Q: We have two chains to discuss. The target sequence is: MPGNKIKSVRKIRGIRKASHYTNRNTAIQELIHAKKTLDNPIAPIKERLKVINLIKTTKSFAVKKRFFQSLFFLLASEKDHRLRLAAAEAVLKMRLSGSFRIVANLALKEAKKESFLKDTLAEQVIYQAKNSIDALSLIKLIKEYPKEEIKLMAAEHLLFIASPEQKEKILKIINSVNKTKFYSSQWNVLIQDMQGTINSFKVGRTSKK
The starting binder, a 74-residue minibinder, is: MNEEFEAMFDYLRERATVEEDREFVEEGIELAREFERKFFAKFGEESKGLYIDIMLGYLYGLIEELRARQRRRR

Folding the sequences together gives this model.
Amino acid sequence: MPGNKIKSVRKIRGIRKASHYTNRNTAIQELIHAKKTLDNPIAPIKERLKVINLIKTTKSFAVKKRFFQSLFFLLASEKDHRLRLAAAEAVLKMRLSGSFRIVANLALKEAKKESFLKDTLAEQVIYQAKNSIDALSLIKLIKEYPKEEIKLMAAEHLLFIASPEQKEKILKIINSVNKTKFYSSQWNVLIQDMQGTINSFKVGRTSKK
Amino acid sequence: MNEEFEAMFDYLRERATVEEDREFVEEGIELAREFERKFFAKFGEESKGLYIDIMLGYLYGLIEELRARQRRRR
């Protein structure tokens, strides 16, 4: 009988771990290089945008910590609108602490200027909003934003993300805060559509008793 | 540097009881001090409100991550 052993083709767990460690060192070096590129005002704008696009979906706190201040620095000061918008998207998508409040406040400041960015920061806050903390920033835009179209967009999104139980309370807030500024046919349609949704929920719950 | 921020640095240092946490905290504080210098060099004192907002978000993020690391070790 042959004395040959059948060799396992399975990867050994230790080998996989060593490979992971090697990739981690490469990733760290890539992050260091990426930060130097992002912080370099004379780097090609396309390369700076690539950095923001690379990091904006991260779950890693190490990445968030390393880029937090660079992104807010760009958002606050960058003259190139593409970099400012990308930074705003990134801080919101990364869920950086305080990001929704900060970007909403900057959107209100931009709305007072004749600037290219005036509505686009507000739109980023609206599109990215998901939860009750984000909802506070939407309510601030509904209350304080000068342009009715943006207020309507914020109100529609707030009602979209709200639970059925919350929708009636939110509708009352919207009506009370902006009543004189929102008297338009578009607001009446929104109110009627939402009232219909609330009524359907109440009938469904009563039926499921 | 803002007295509230210095107190938050002290809190972070007191909570960092193992070397890995001390390294994390000291790097985080160094980045905060570098950011303060760069921010005011670029924007000046009139932007203090924005600086405070950004720094509070950053420092609360550090505190939350330190607490999360310590929970994971239990």
What is the target, and where does the binder sit on it?

A: The target is a HEAT repeat domain-containing protein from an unclassified member of the Diapherotrites, and the sequence may be only one domain of it. HEAT repeats are pairs of helices that stack side by side. Everything here, from the shapes of the complexes to how the variants compare, comes from computer models and not from measurement.

The site is mostly helical. On the target, F61, F68, F72, F73 and A76 offer greasy surface, with K65 and Q69 among them. Near one edge are R101, I102, N105 and L106, and the loops add S77, K79, S97 and G98. The binder covers this with two helices. In the starting model, helix 2 places F24, E27, L31, F35 and K42 on the target, with F43 in the loop just after. Helix 3 adds D53, I54, Y58, L62 and E65. D53 pairs with the target's R101, and E27 with its K65 and R66.

Q: Take the middle of helix 2 first. What does F35H do to the starting design?

A: It is predicted to be deleterious, so the starting design remains the parent. F35 rests against the target's Q69. With H35 the model gives no placement it trusts, so there are no new contacts to read. Histidine is smaller and more polar than phenylalanine, which may suit this spot less well.

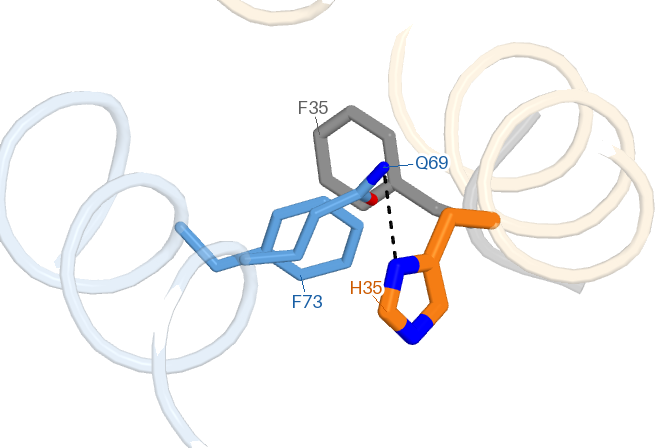
Close-up of F35H, with the old side chain in gray, the new one in orange, and the target's Q69 and F73 in blue. Throughout, dashed lines are the polar contacts of just the one model drawn; the text follows the consensus of the predictions, so the two can differ.

Q: On helix 3, G61 has no side chain. What about G61V?

A: The calculation disfavors this mutation, and the parent is unchanged. G61 only grazes the target's F61. V61 might be expected to add greasy contact, but the model cannot place it with confidence. Valine is branched next to the backbone, which helices tolerate less well, and that is one possible reason.

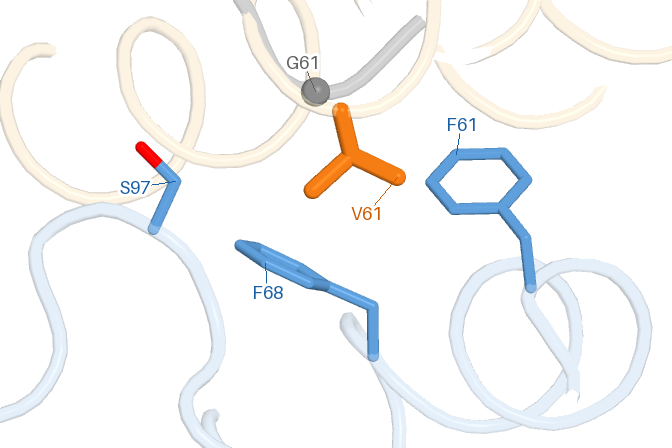
Close-up of G61V laid onto the earlier design's pose, with the target's F61, F68 and S97.

Q: And G61M, at the same position?

A: This one is strongly favored by the calculation and becomes the parent. Where glycine hardly made contact, M61 lies against the target's F61, K65 and F68. A long, flexible, greasy side chain probably suits this mostly aromatic patch. The binder's K42 also gains contact with the target's S77.

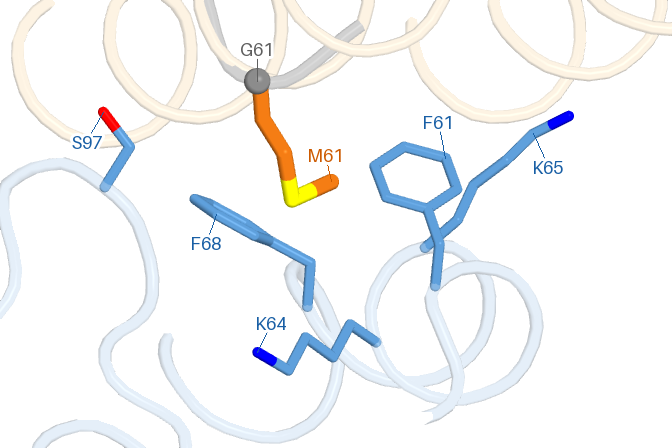
Close-up of G61M, with the target's F61, K64, K65, F68 and S97.

Q: I54 is on helix 3 as well. With M61 in place, what does I54K do?

A: By the model, it is much less likely to bind, so the mutation is dropped. I54 nestles against the target's F68 and F72. K54 has no reliable modelled position. The likely cost is putting a positive charge where the neighbors are aromatic and greasy.

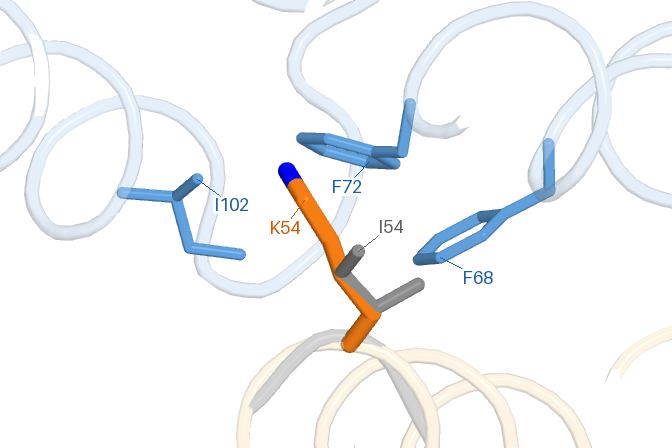
Close-up of I54K laid onto the earlier design's pose, with the target's F68, F72 and I102.

Q: What if the charge on helix 2 is removed with E27T?

A: It is predicted to be neutral, and the parent stays. E27 forms salt bridges with the target's K65 and R66, whereas T27 makes a hydrogen bond to K65. That bond may partly make up for the lost charge pairing. I54 also loses its contact with F68, yet the overall prediction hardly moves.

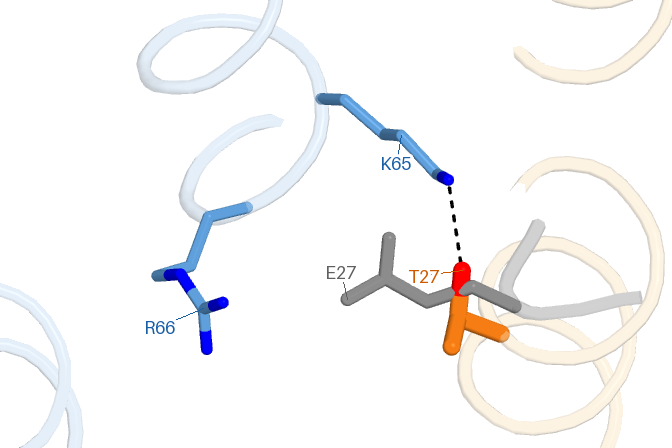
Close-up of E27T, with the target's K65 and R66.

Q: Back to position 54, with a gentler swap: I54V?

A: No real change is predicted here either, and the parent keeps its isoleucine. V54 touches the same two target residues, F68 and F72, and the binder's L50 gains contact with A76. Valine is slightly smaller but just as greasy, which fits the near-equal result.

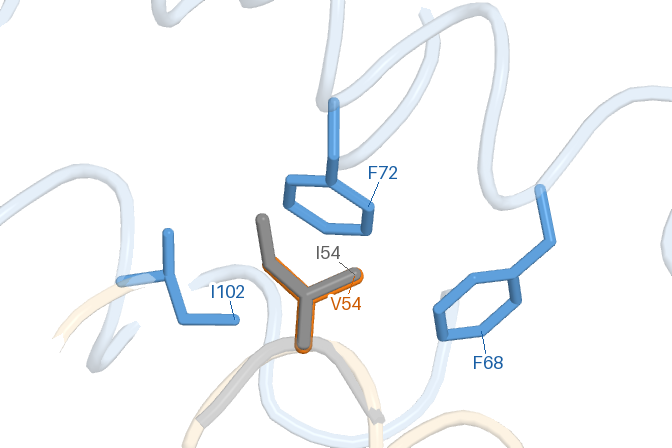
Close-up of I54V, with the target's F68, F72 and I102.

Q: K38, on helix 2, is a long charged residue. How does K38A fare?

A: It is predicted to be very harmful, and K38 stays. The contacts explain little of this. K38 only brushes the target's D39 and F73, and A38 still brushes F73. Losing a positive charge near D39 may matter. Farther away, the backbone of F24 also loses its hydrogen bond to the target's K65.

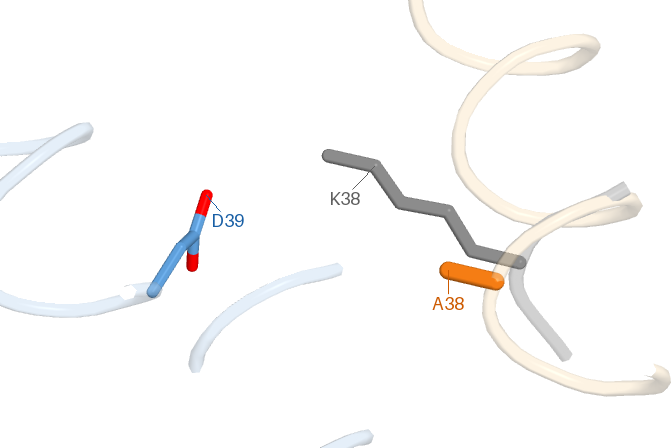
Close-up of K38A, with the target's D39.

Q: Another glycine, G57 on helix 3. What does G57V do?

A: The model rates it less likely to bind, so glycine remains in the parent. V57 actually gains contacts, with the target's F68, L96, S97 and G98. What disappears is the hydrogen bond from the backbone at position 57 to S97. That loss may outweigh the added greasy contact.

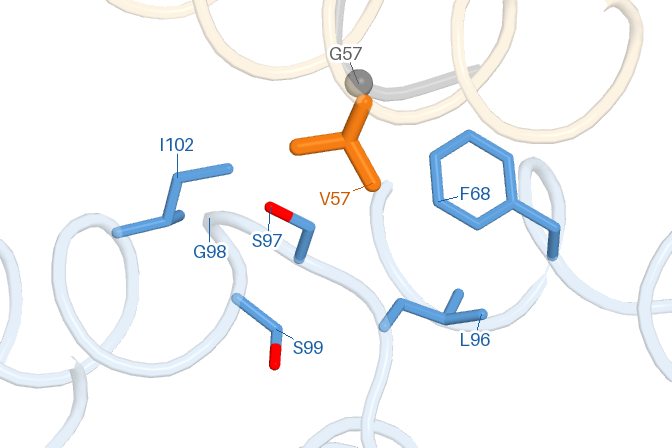
Close-up of G57V, with the target's F68, L96, S97, G98, S99 and I102.

Q: I54T keeps roughly the size of valine but adds a hydroxyl. Does that matter?

A: It is predicted to impair binding, and the parent is unchanged. T54 touches F68 and F72 on the target, just as isoleucine does, so the contacts alone do not separate them. The polar hydroxyl beside two aromatic rings is a reasonable suspect, since the similarly sized valine was neutral.

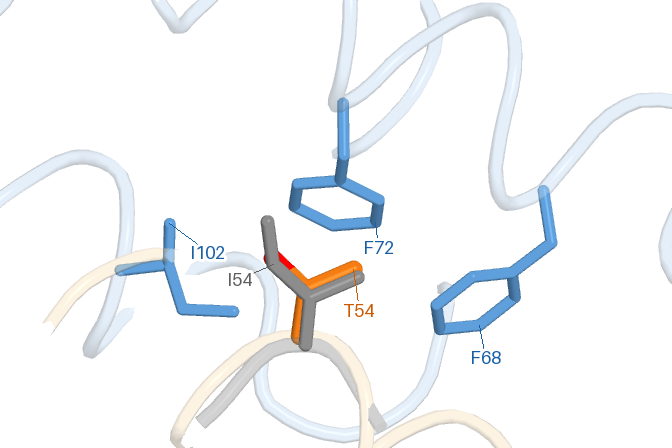
Close-up of I54T, with the target's F68, F72 and I102.

Q: At position 35 histidine has been tried. What about a larger aromatic, F35W?

A: The calculation disfavors it heavily, and F35 is kept. In the current parent F35 touches both Q69 and F73 of the target, but W35 keeps only Q69. The bigger ring system may simply not fit. F24's backbone hydrogen bond to K65 is lost as well.

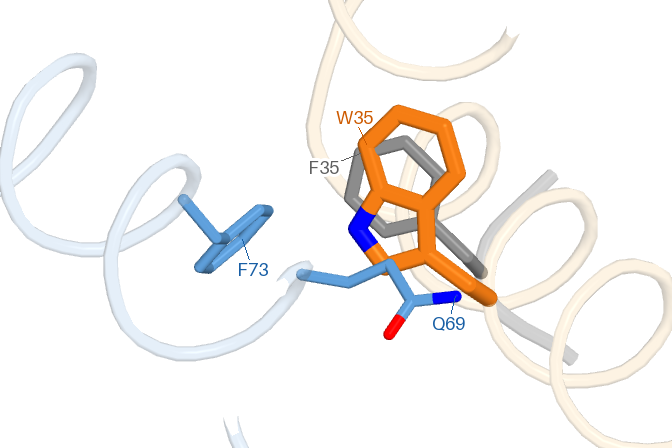
Close-up of F35W, with the target's Q69 and F73.

Q: Now two mutations together on helix 2, E27K/A32F?

A: The pair is predicted to be strongly deleterious, and neither is carried forward. E27 pairs with the target's K65 and R66, so K27 would set like charges against each other. A32 barely meets Q69. Neither new side chain gets a dependable position, and the design cannot show how much each contributes.

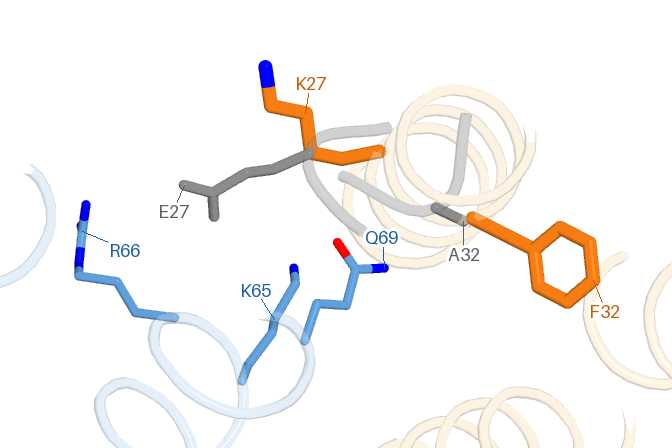
Close-up of E27K/A32F, with the target's K65, R66 and Q69.

Q: Another pair: K42A near the end of helix 2 and I54E on helix 3?

A: Binding is predicted to be badly impaired, so the parent holds. K42 lies along the target's F73 and S77, and I54 against F68 and F72. The model is unsure where either replacement goes. A negative charge among aromatic rings is a plausible problem at 54, but the share due to K42A is unknown.

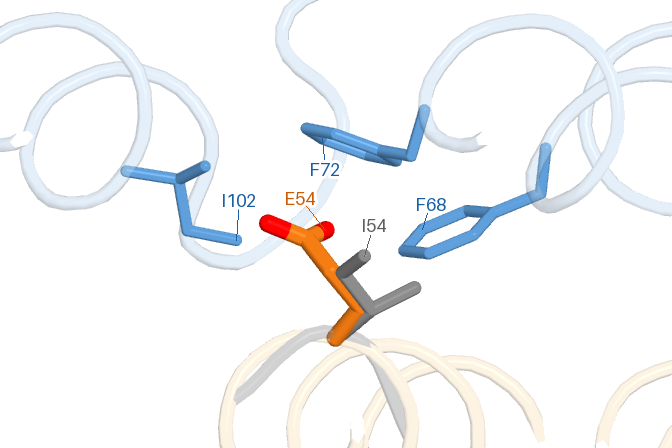
Close-up of I54E from the K42A/I54E design, laid onto the earlier design's pose, with the target's F68, F72 and I102.

Q: L62 sits late in helix 3. Would an aromatic work there, as L62F?

A: It is predicted to be harmful, and leucine stays. F62 touches the target's F61 and K65, as L62 does. The differences lie elsewhere: F24 loses both its packing and its backbone hydrogen bond to K65, and K42 loses S77. Perhaps the bulkier ring disturbs its surroundings.

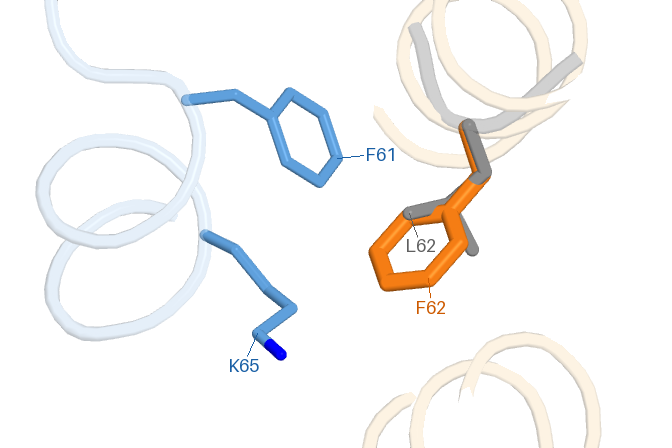
Close-up of L62F, with the target's F61 and K65.

Q: D53 starts the helix 3 contacts. What does D53V do?

A: By the model, it is far less likely to bind, so the mutation is rejected. D53 forms a salt bridge with the target's R101 and leans on I102. V53 touches both residues but cannot pair with the arginine's charge, which is the likeliest loss. New contact between L50 and I102 does not rescue it.

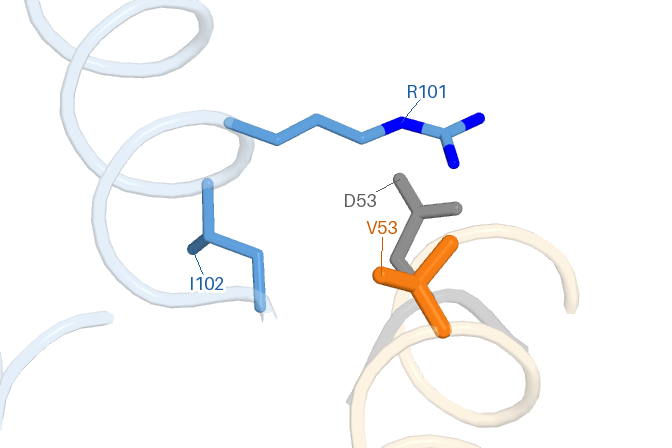
Close-up of D53V, with the target's R101 and I102.

Q: Position 57 again, with the smallest possible side chain: G57A?

A: This mutation is predicted to improve binding, and A57 joins M61 in the parent. The backbone hydrogen bond to the target's S97 is kept. L50 now reaches L106 and M61 reaches S97, though I54 loses F68. Alanine also favors a helix more than glycine does, which may help.

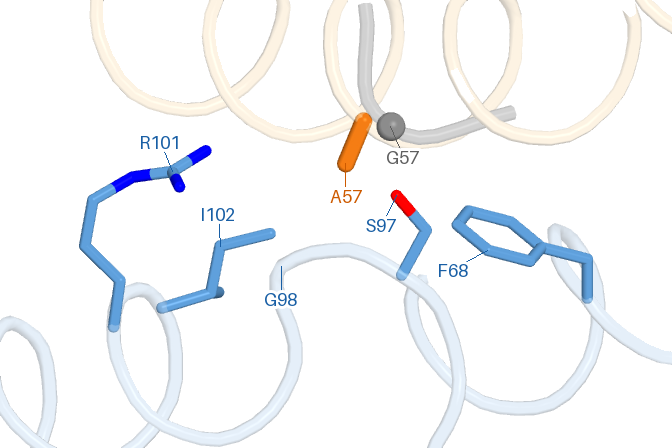
Close-up of G57A, with the target's F68, S97, G98, R101 and I102.

Q: L62 faces a lysine on the target. Does L62D exploit it?

A: It does form a salt bridge with K65, yet the calculation disfavors the design, and L62 remains. E27 loses its own salt bridge with that same lysine, and K38 loses one with D39. The new charge pair may therefore come largely at the expense of old ones.

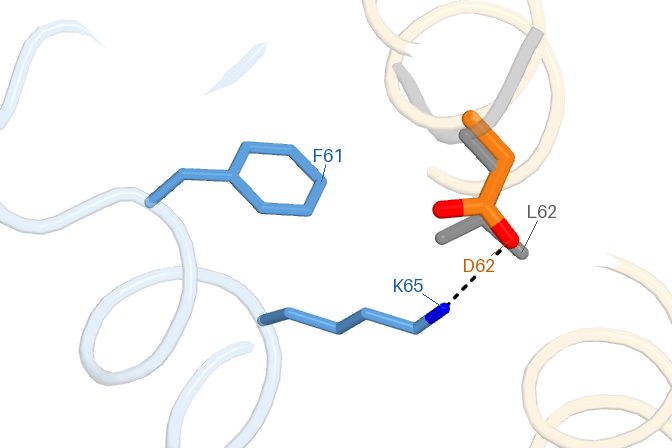
Close-up of L62D, with the target's F61 and K65.

Q: Two methionines at once, F24M/A57M?

A: The prediction is neutral, so the parent keeps F24 and A57. M24 touches the target's F61 but no longer packs against K65, while its backbone bond to K65 persists. M57 keeps the backbone bond to S97 and adds contact with G98. Gains and losses seem to balance, though the two effects cannot be separated.

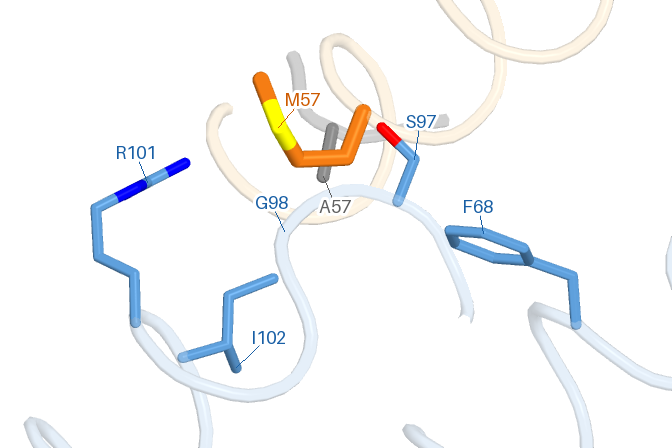
Close-up of A57M from the F24M/A57M design, with the target's F68, S97, G98, R101 and I102.

Q: And L31M/K42E, both on helix 2?

A: The pair is predicted to be beneficial, and both mutations enter the parent. M31 keeps its contact with the target's K65 and gains a backbone hydrogen bond to Q69. E42 still touches F73 but swaps S77 for a salt bridge with K79. That opposite-charge pairing is a sensible reason for the gain, though L31M may share the credit.

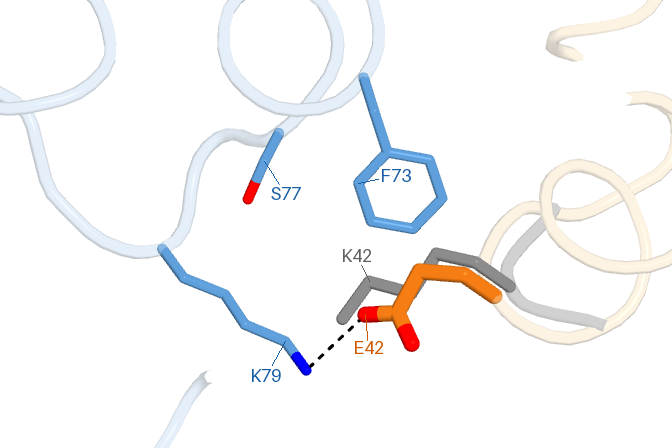
Close-up of K42E from the L31M/K42E design, with the target's F73, S77 and K79.

Q: Which design comes out on top overall?

A: The last one, carrying L31M, K42E, G57A and G61M. It is predicted to be far better than the starting design, and its modelled interface is confident. Its sequence is: MNEEFEAMFDYLRERATVEEDREFVEEGIEMAREFERKFFAEFGEESKGLYIDIMLAYLYMLIEELRARQRRRR

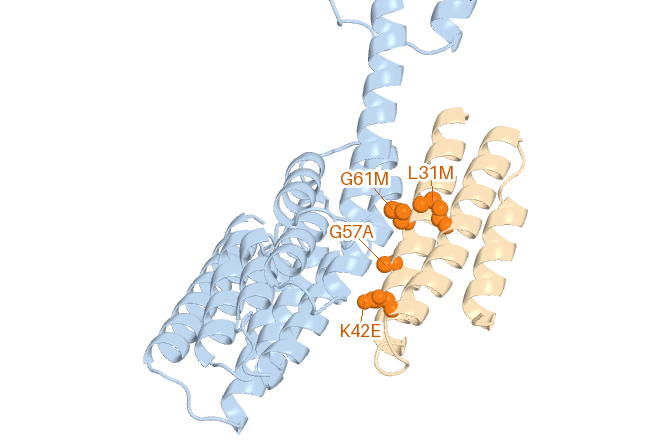
The whole final complex, with the target in pale blue, the binder in pale orange, and the side chains that differ from the start as orange spheres.

Q: So what does this target want from a binder?

A: The predictions favor a greasy core with charges placed around it. At 54, facing F68 and F72, isoleucine or valine serves. Threonine is worse, lysine much worse, and glutamate fared badly alongside K42A. At 61, long, flexible methionine does far better than glycine, while valine does worse. Position 35 favors phenylalanine over histidine or tryptophan, and 62 favors leucine over phenylalanine or aspartate.

Charges appear to pay where they meet an opposite partner. D53 with R101 is the clearest case. E42 with K79 is promising, but was tested only together with L31M. At 27, glutamate pairs with K65, yet threonine is predicted to do about as well; lysine there failed only in company with A32F. K38 is worth keeping, even though its contacts do not fully show why.

Position 57 needs a residue that preserves the backbone bond to S97. Alanine is the best supported, valine loses the bond, and methionine was neutral alongside F24M. The things to avoid are charge against the aromatic patch, extra bulk at 35 or 62, and judging a mutation by its contacts alone: V57 gained several and was still predicted to be worse.